The starting design was an antibody Fv modelled against elongation factor 1-beta from Methanocella arvoryzae, where it lay across several strands and their adjoining loops.

Target sequence: MADVVASIRVMPDSADRDLNELMDALKAAVPAGTKFQKFELKPIAFGLKAIMATVTVDDSEGGTEPVEEAWSKVPGVESVNVEATGRAF

Starting heavy and light variable domains: VH: EVQLVQSGAEVKKPGESLKISCKGSGYTSINYWIGWVRQMPGKGLEWMGIIYISTGDTRYSPSFQGQVTISADKSITTAYLQWSSLKASDTAMYYCARLNLFNPKKGDHWGQGTLVTVSS VL: DIVMTQTPLSSPVTLGQPASISCRSSQSLDNGFPFAFLYWLQQRPGQPPRLLIYEVSKRASGVPDRFSGSGAGTDFTLKISRVEAEDVGVYYCMQAYQDPVTFGGGTKVEIK

Folding the sequences together gives this model.
């Protein structure tokens, strides 16, 4: 069984978005086969912050596609992008 | 189709007020940012500020804070740029834009520009 | 403010030859991840700007593959592998890493 660690960038739709609520909603939307690890917030222009997520996925069960789909449907999400993948230890 | 249509060119005198507009069409939502960009004659681009149409949340670049007012009317999907007292140095082309910088796959959209000329 | 410095100010190029435009930031645009908020815009004569390259090296929709972007840290480059007549205009780099968003001073590409 091959576990894959993925770094996923989630962009909020507004600087006024409550990021704690958004991050809680993202955690709640994590699908089966995905293990949430952590979030990091990165400040950027226009008073926005990027949410950098680290997850572990089962490559044999669609990899990152299920979490990408689930997170794209969460209210307050502008975009979801997988930035890196690697083998889990 | 997504479009940004700006109000027409303006010729004004110093001290006069002015409000120019940027009307969006072809969008299915009012949840987006519109920015204003200045281009003085023969010069480069300068970011003035942005506004979130649905809430009116407005952010200014520091050099424009207190110099202009950016506002929106979400019922007609229109952003505005306004001066209370124009100066000759306000002579420039003004663009509105939706750049989708943080979701660039949606593309970028620019108004056609509004030329503002301020002279005695 | 992050100052974006472009060179050259003007780049006259023979049709079909390459052009290279440099953009240097006054501080690093690294954000600890494999992307930066560094963009290139194109403004053709008499037209509004348009997005050409986003996140250093990614081409916007409809942008020909003769345009490529590269760089990291403080040094970024836009290349046009074979300049065509339609490429005449002014090119701007832009950073959205931190407030305020700032542009480079522009580089004029023209046919000689």

All structures and binding outcomes described here were predicted by computation, and none was measured. Residues are numbered sequentially along each chain, without an antibody numbering scheme, and binder residues are marked heavy or light.

Target F46 sat among heavy W47, I50 and F102 and light V101, while light CDR-L3 hydrogen-bonded to the target backbone from A45 to G47. The heavy chain covered target S14 to D16 and reached E78 and S79. Light CDR-L1 rested on the strand surface formed by target R9, K42, I44, M52 and E83.

## Design 1: light V101W

Light V101, in CDR-L3, lay against target F46. The tryptophan variant was set against the starting design, and its predicted binding was indistinguishable. The indole touched target A45 as well as F46, but heavy W47 lost F46, suggesting that packing had merely been redistributed.

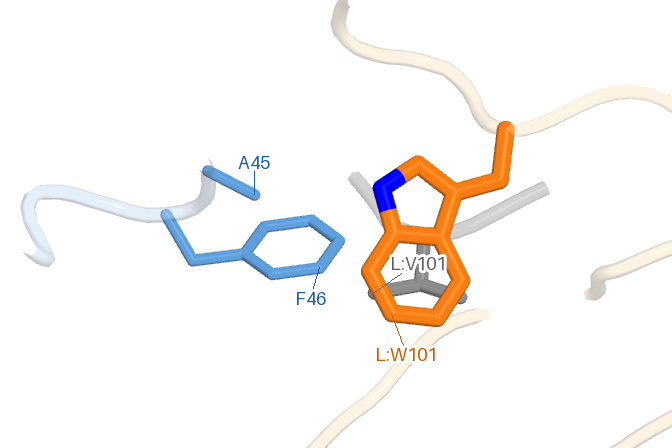
Light V101W beside target A45 and F46, with the old side chain gray, the new one orange and target residues blue. Only one of the repeated predictions is pictured each time, with dashes for its possible hydrogen bonds; the discussion ignores those that don't recur across predictions.

## Design 2: light D99E

Light D99, in CDR-L3, touched target A45 and hydrogen-bonded to the backbone of F46 and G47. I judged its replacement by glutamate a loss for predicted binding. The A45 contact survived but the hydrogen bonds did not, probably because the extra methylene misplaced the carboxylate in this arrangement of the loop.

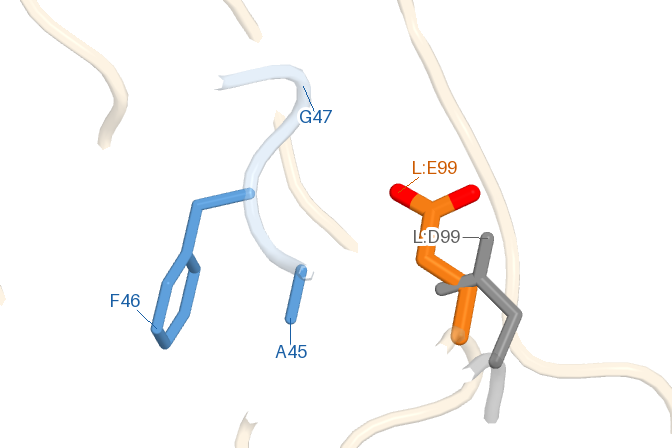
Light D99E near target A45, F46 and G47, with the old binder laid onto the new pose.

## Design 3: light F33I

Light F33, in CDR-L1, rested on target K42 and M52. Isoleucine here, when compared with the current lead, produced equivalent modelled binding. It reached the same residues, so an aliphatic side chain apparently served as well as the ring.

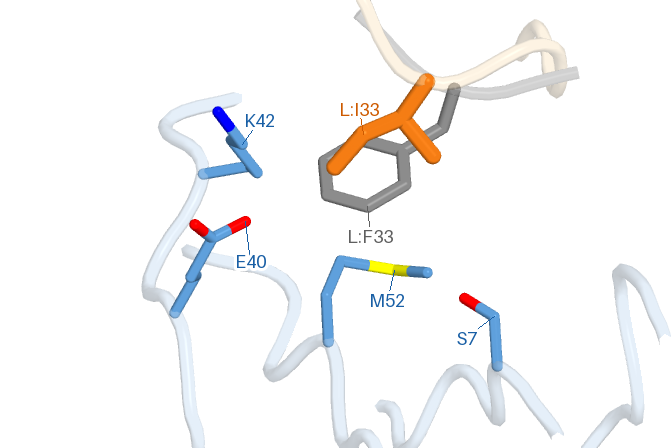
Light F33I with target S7, E40, K42 and M52.

## Design 4: light Q98A

Light Q98, in CDR-L3, only grazed target I44 and A45. Introduced into the current lead, alanine produced no net change in predicted binding. It remained just as peripheral, which suggested that the glutamine amide had contributed little.

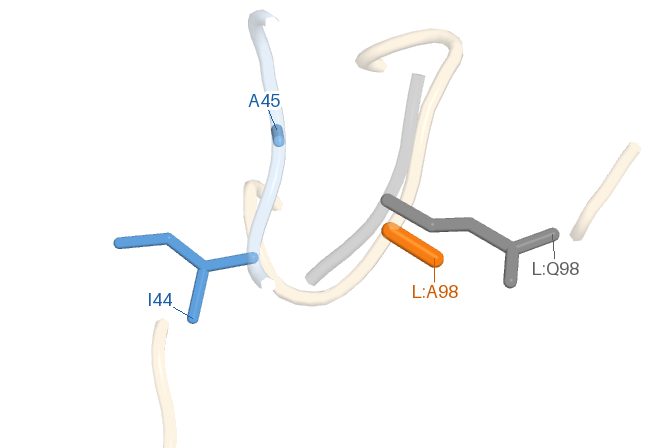
Light Q98A beside target I44 and A45.

## Design 5: heavy N31H + F102M

Heavy N31, in CDR-H1, had no persistent target contact, whereas heavy F102, in CDR-H3, touched target M11, I44, F46 and L48 and bonded through its backbone to S79. Set against the current lead, the double variant was superior in predicted binding, and both substitutions were carried forward.

The histidine still lacked a stable partner. The methionine exchanged target F46 for E78 and kept the other contacts. Its flexible chain may have fitted this surface better than a rigid ring, although this design could not apportion the gain.

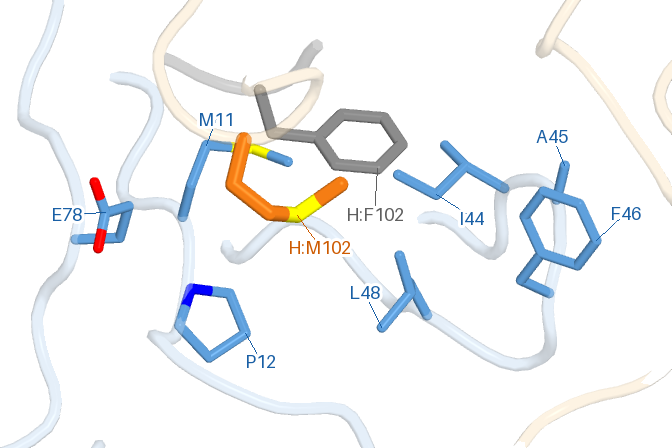
Heavy F102M among target M11, I44, F46, L48 and E78.

## Design 6: light P34K + D99W

Light P34, in CDR-L1, lay against target E83, while light D99 touched A45 and F46 and bonded to the F46 and G47 backbone. I counted the paired substitution a severe loss for computed binding. The lysine scarcely reached target E83 despite its complementary charge, and the tryptophan touched F46 without the backbone bonds. Losing those bonds or the rigidity of proline could have been responsible.

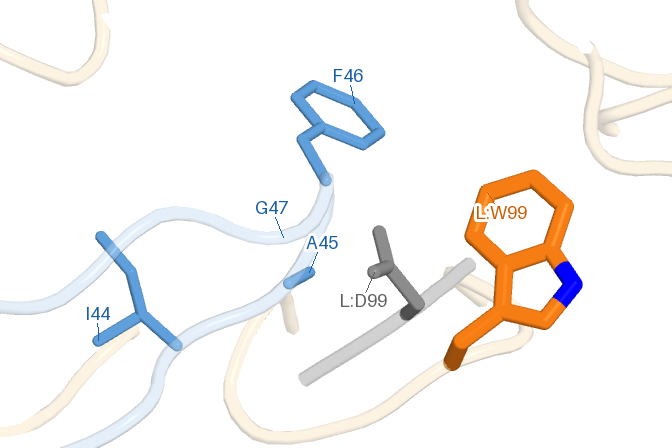
Light D99W beside target I44, A45, F46 and G47.

## Design 7: light P34H + F35Q

In CDR-L1, light P34 contacted target E83, and light F35 covered R9 and E83. Replacing both, in comparison with the current lead, produced looser predicted binding. The histidine lay on target K42 and M52, while the glutamine gained a backbone hydrogen bond to E83 but left R9. Removing an aromatic face from the arginine was a plausible cost, as was freeing the loop from proline.

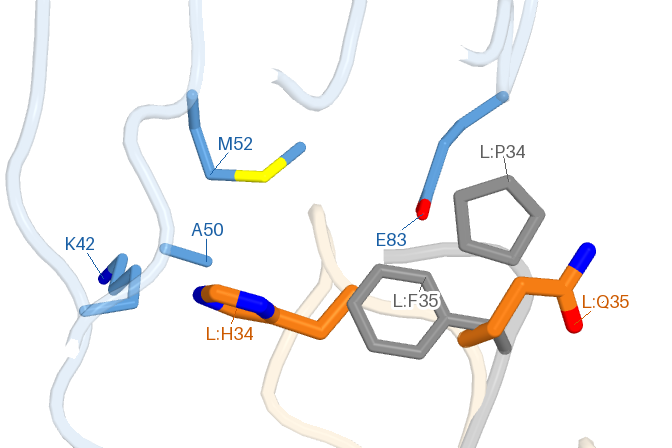
Light P34H + F35Q near target K42, A50, M52 and E83, with the old binder laid onto the new pose.

## Design 8: heavy R59F

Heavy R59, in CDR-H2, had initially paired with target D16 but now rested against F46. Introduced into the current lead, phenylalanine produced a slight loss in modelled binding. The ring touched target A15, F46 and G47, while heavy M102 lost E78. With the local packing actually broader, the contacts offered no clear explanation.

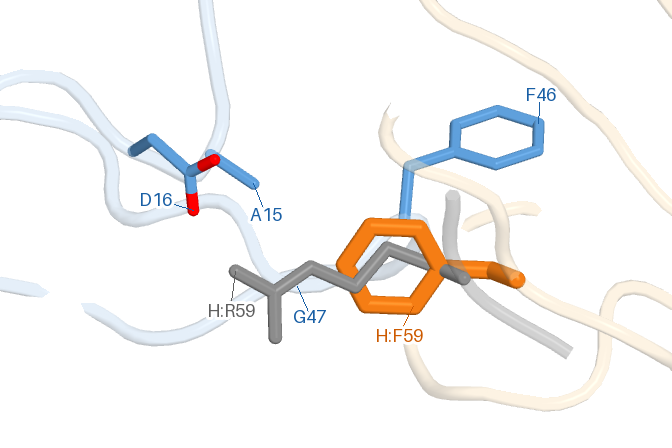
Heavy R59F with target A15, D16, F46 and G47.

## Design 9: light Q98L

Light Q98 still sat at the margin of target I44 and A45. The leucine variant was set against the current lead, and its predicted binding was slightly inferior. Leucine only brushed target A45. Elsewhere, light D99 lost its bond to target G47 and heavy M102 left I44, while heavy CDR-H2 gained hydrogen bonds, so any cost was probably indirect.

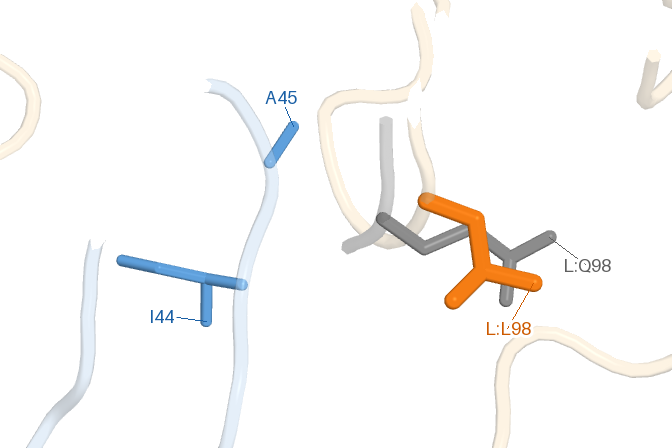
Light Q98L beside target I44 and A45.

## Design 10: light Q98Y

The same glutamine, with its marginal approach to target I44 and A45, was changed to tyrosine. I rated this neutral for predicted binding. The ring hardly engaged target A45, and light D99 again lost its bond to G47, so that loss alone could not explain the leucine result.

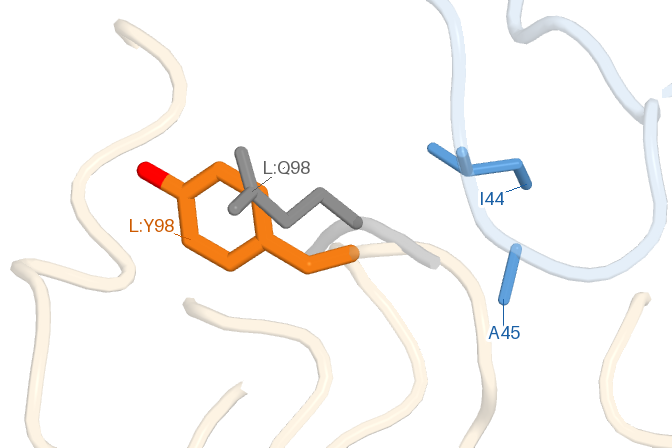
Light Q98Y beside target I44 and A45.

## Design 11: light A96L

Light A96, in CDR-L3, shared a main-chain hydrogen bond with target A45. Leucine at this position, when compared with the current lead, produced tighter predicted binding and was retained.

The hydrogen bond disappeared, and the leucine only skimmed target I44, A45 and F46. Across the interface, heavy S54 gained a hydrogen bond to target D16, and heavy M102 moved from M11 and I44 to S14 and A15. The added bulk may therefore have acted by reseating the Fv, since its own contacts explained little.

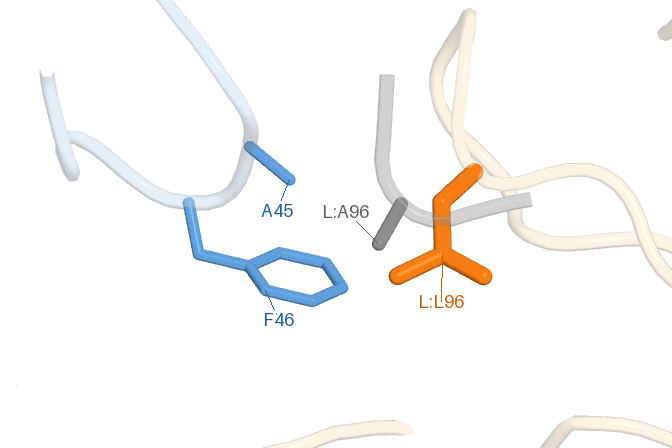
Light A96L next to target A45 and F46.

## Design 12: heavy W33F + light N31D

Heavy W33, in CDR-H1, spanned target A15, F46 and L48, while light N31, in CDR-L1, now had no lasting contact. Introduced into the current lead, the pair produced a loss in computed binding. Phenylalanine kept the same partners, and aspartate formed a salt bridge with target K42. Heavy S54 lost its bond to target D16 and heavy M102 left A15, which may have outweighed the new bridge.

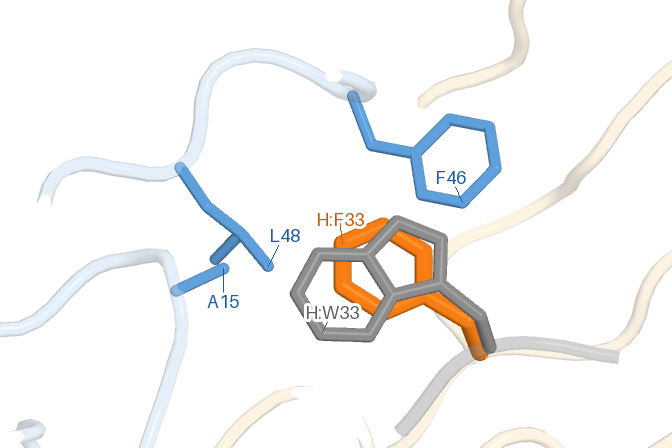
Heavy W33F against target A15, F46 and L48.

## Design 13: light N31D

Light N31, lacking a regular target partner, was next changed to aspartate alone. Set against the current lead, this variant was inferior in predicted binding. The aspartate made only glancing contact with target K42, light K58 lost a salt bridge to E83, and heavy W33 lost L48. A charge without a firm partner may have been costly, and the preceding loss evidently did not require heavy W33F.

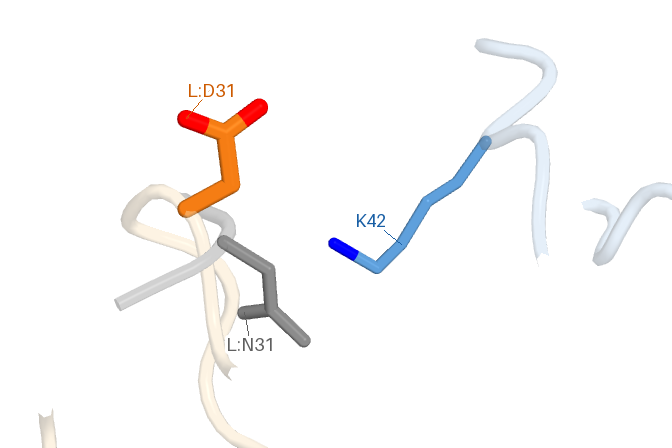
Light N31D near target K42.

## Design 14: light D99E

In the current lead, light D99 no longer bonded to the target backbone and only grazed F46. I considered glutamate a slight win for predicted binding, and it was carried forward. The longer side chain settled against target F46, with no changes elsewhere. In design 2 this substitution had sacrificed hydrogen bonds, but after light A96L there were none to lose, and the extra reach apparently became useful.

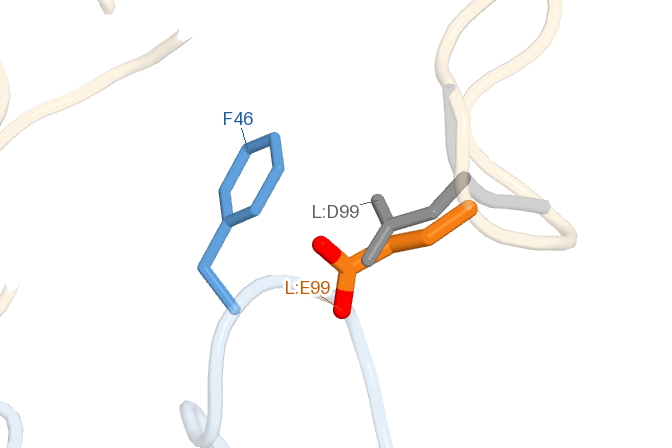
Light D99E beside target F46.

## Design 15: light N31D

With light E99 in place, light N31 lay just within reach of target K42. Aspartate, when compared with the current lead, produced equivalent modelled binding. A salt bridge to target K42 formed, but its benefit may have been cancelled by the cost of stripping water from the charges.

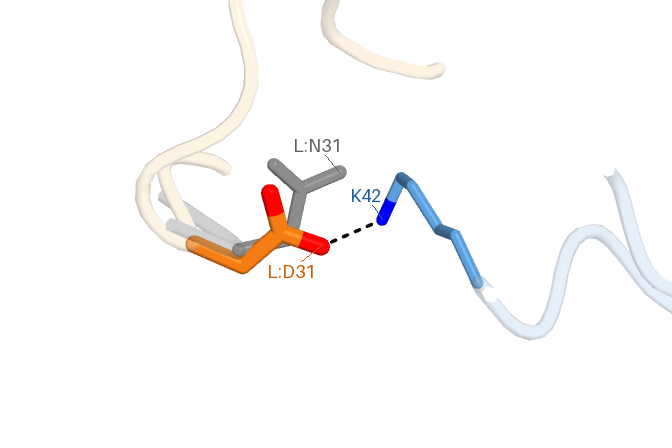
Light N31D with target K42.

## Design 16: heavy M102F + light N31D

Heavy M102 touched target D13, S14, A15, L48 and E78 and bonded through its backbone to S79, while light N31 skimmed K42. I judged the combination a loss for predicted binding. The phenylalanine exchanged target D13 for M11 and P12, the aspartate paired with K42, and heavy W33 lost F46. Because light N31D alone had been neutral in this lead, the ring was the likely cause, supporting a preference for flexible methionine.

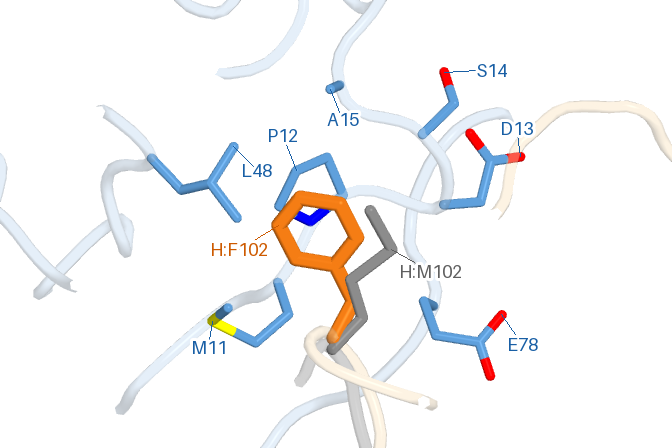
Heavy M102F among target M11 to A15, L48 and E78.

## Design 17: heavy W33F + light N31D

Heavy W33 still lay across target A15, F46 and L48, and light N31 remained at the edge of K42. Introduced into the current lead, the pair produced no net change in predicted binding. The smaller ring lost target L48, and the aspartate bridged to K42. Heavy W47 gained target F46 and heavy Y52 gained S14 and D16, perhaps in compensation. The contrast with design 12 suggested that the result depended on the residue at light position 99.

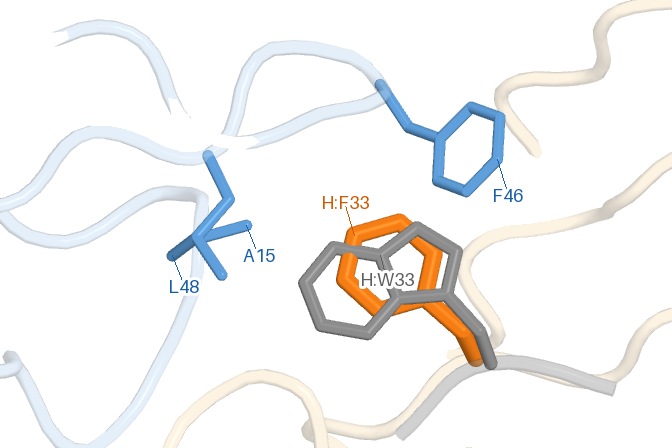
Heavy W33F with target A15, F46 and L48.

## Design 18: heavy M102R + light F37L

Heavy M102 lay between target D13 to A15, L48 and E78, and light F37, in CDR-L1, touched I44. The double variant was set against the current lead, and its predicted binding was indistinguishable. Leucine preserved the contact with target I44. Arginine bonded to the target backbone at P12 and D13 and formed a salt bridge with E78, but heavy K106 lost its own bridge to E78, suggesting an exchange of partners with little net benefit.

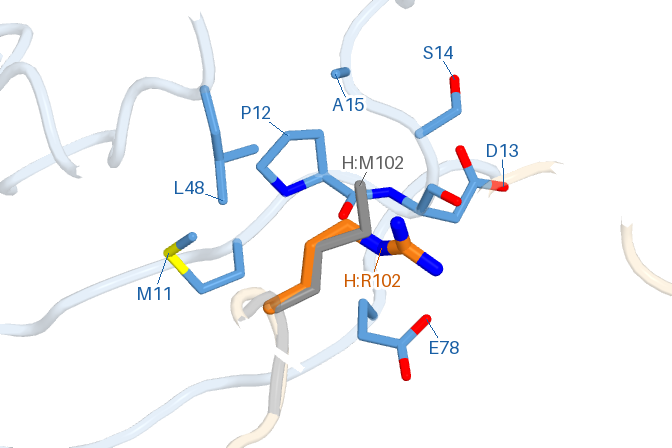
Heavy M102R among target M11 to A15, L48 and E78.

## The final design and the target's preferences

The best design was design 14, carrying heavy N31H + F102M and light A96L + D99E. Its predicted binding was far better than that of the starting design, and its interface was modelled with confidence.

Final sequence: VH: EVQLVQSGAEVKKPGESLKISCKGSGYTSIHYWIGWVRQMPGKGLEWMGIIYISTGDTRYSPSFQGQVTISADKSITTAYLQWSSLKASDTAMYYCARLNLMNPKKGDHWGQGTLVTVSS VL: DIVMTQTPLSSPVTLGQPASISCRSSQSLDNGFPFAFLYWLQQRPGQPPRLLIYEVSKRASGVPDRFSGSGAGTDFTLKISRVEAEDVGVYYCMQLYQEPVTFGGGTKVEIK

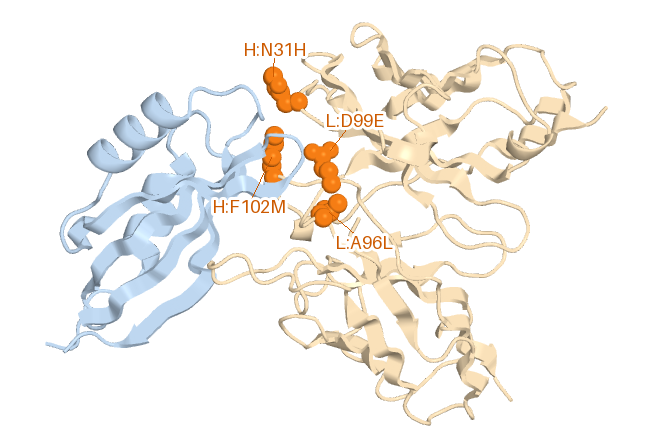
The whole final complex, with the target pale blue, the binder pale orange and side chains that differ from the start as orange spheres.

The predictions favored a largely nonpolar enclosure for target F46, supplied by heavy W33, I50, R59 and L101 and light L96, E99 and V101. Leucine was preferred to alanine at light 96. At light 99, aspartate was favored while it could bond to the target backbone, and glutamate slightly so once those bonds had gone. At heavy 102, between the target's D13 to A15 loop, L48 and E78, flexible methionine was preferred to phenylalanine, and arginine was tolerated alongside light F37L.

Around this core, the favored model placed heavy S54 at target D16, heavy K106 at E78, light E55 at R9 and light K58 at E83, although none of these polar residues was itself varied. Light 33 and 101 accepted other hydrophobic side chains, and no substitution at light 98 helped. The predictions discouraged the paired changes that removed light P34 together with F35 or D99 and, more mildly, phenylalanine at heavy 59. They gave no reward for an acid at light 31, even when it paired with target K42. Overall, they favored side chains that fitted the target's loops in the current pose over those that simply added bulk or charge.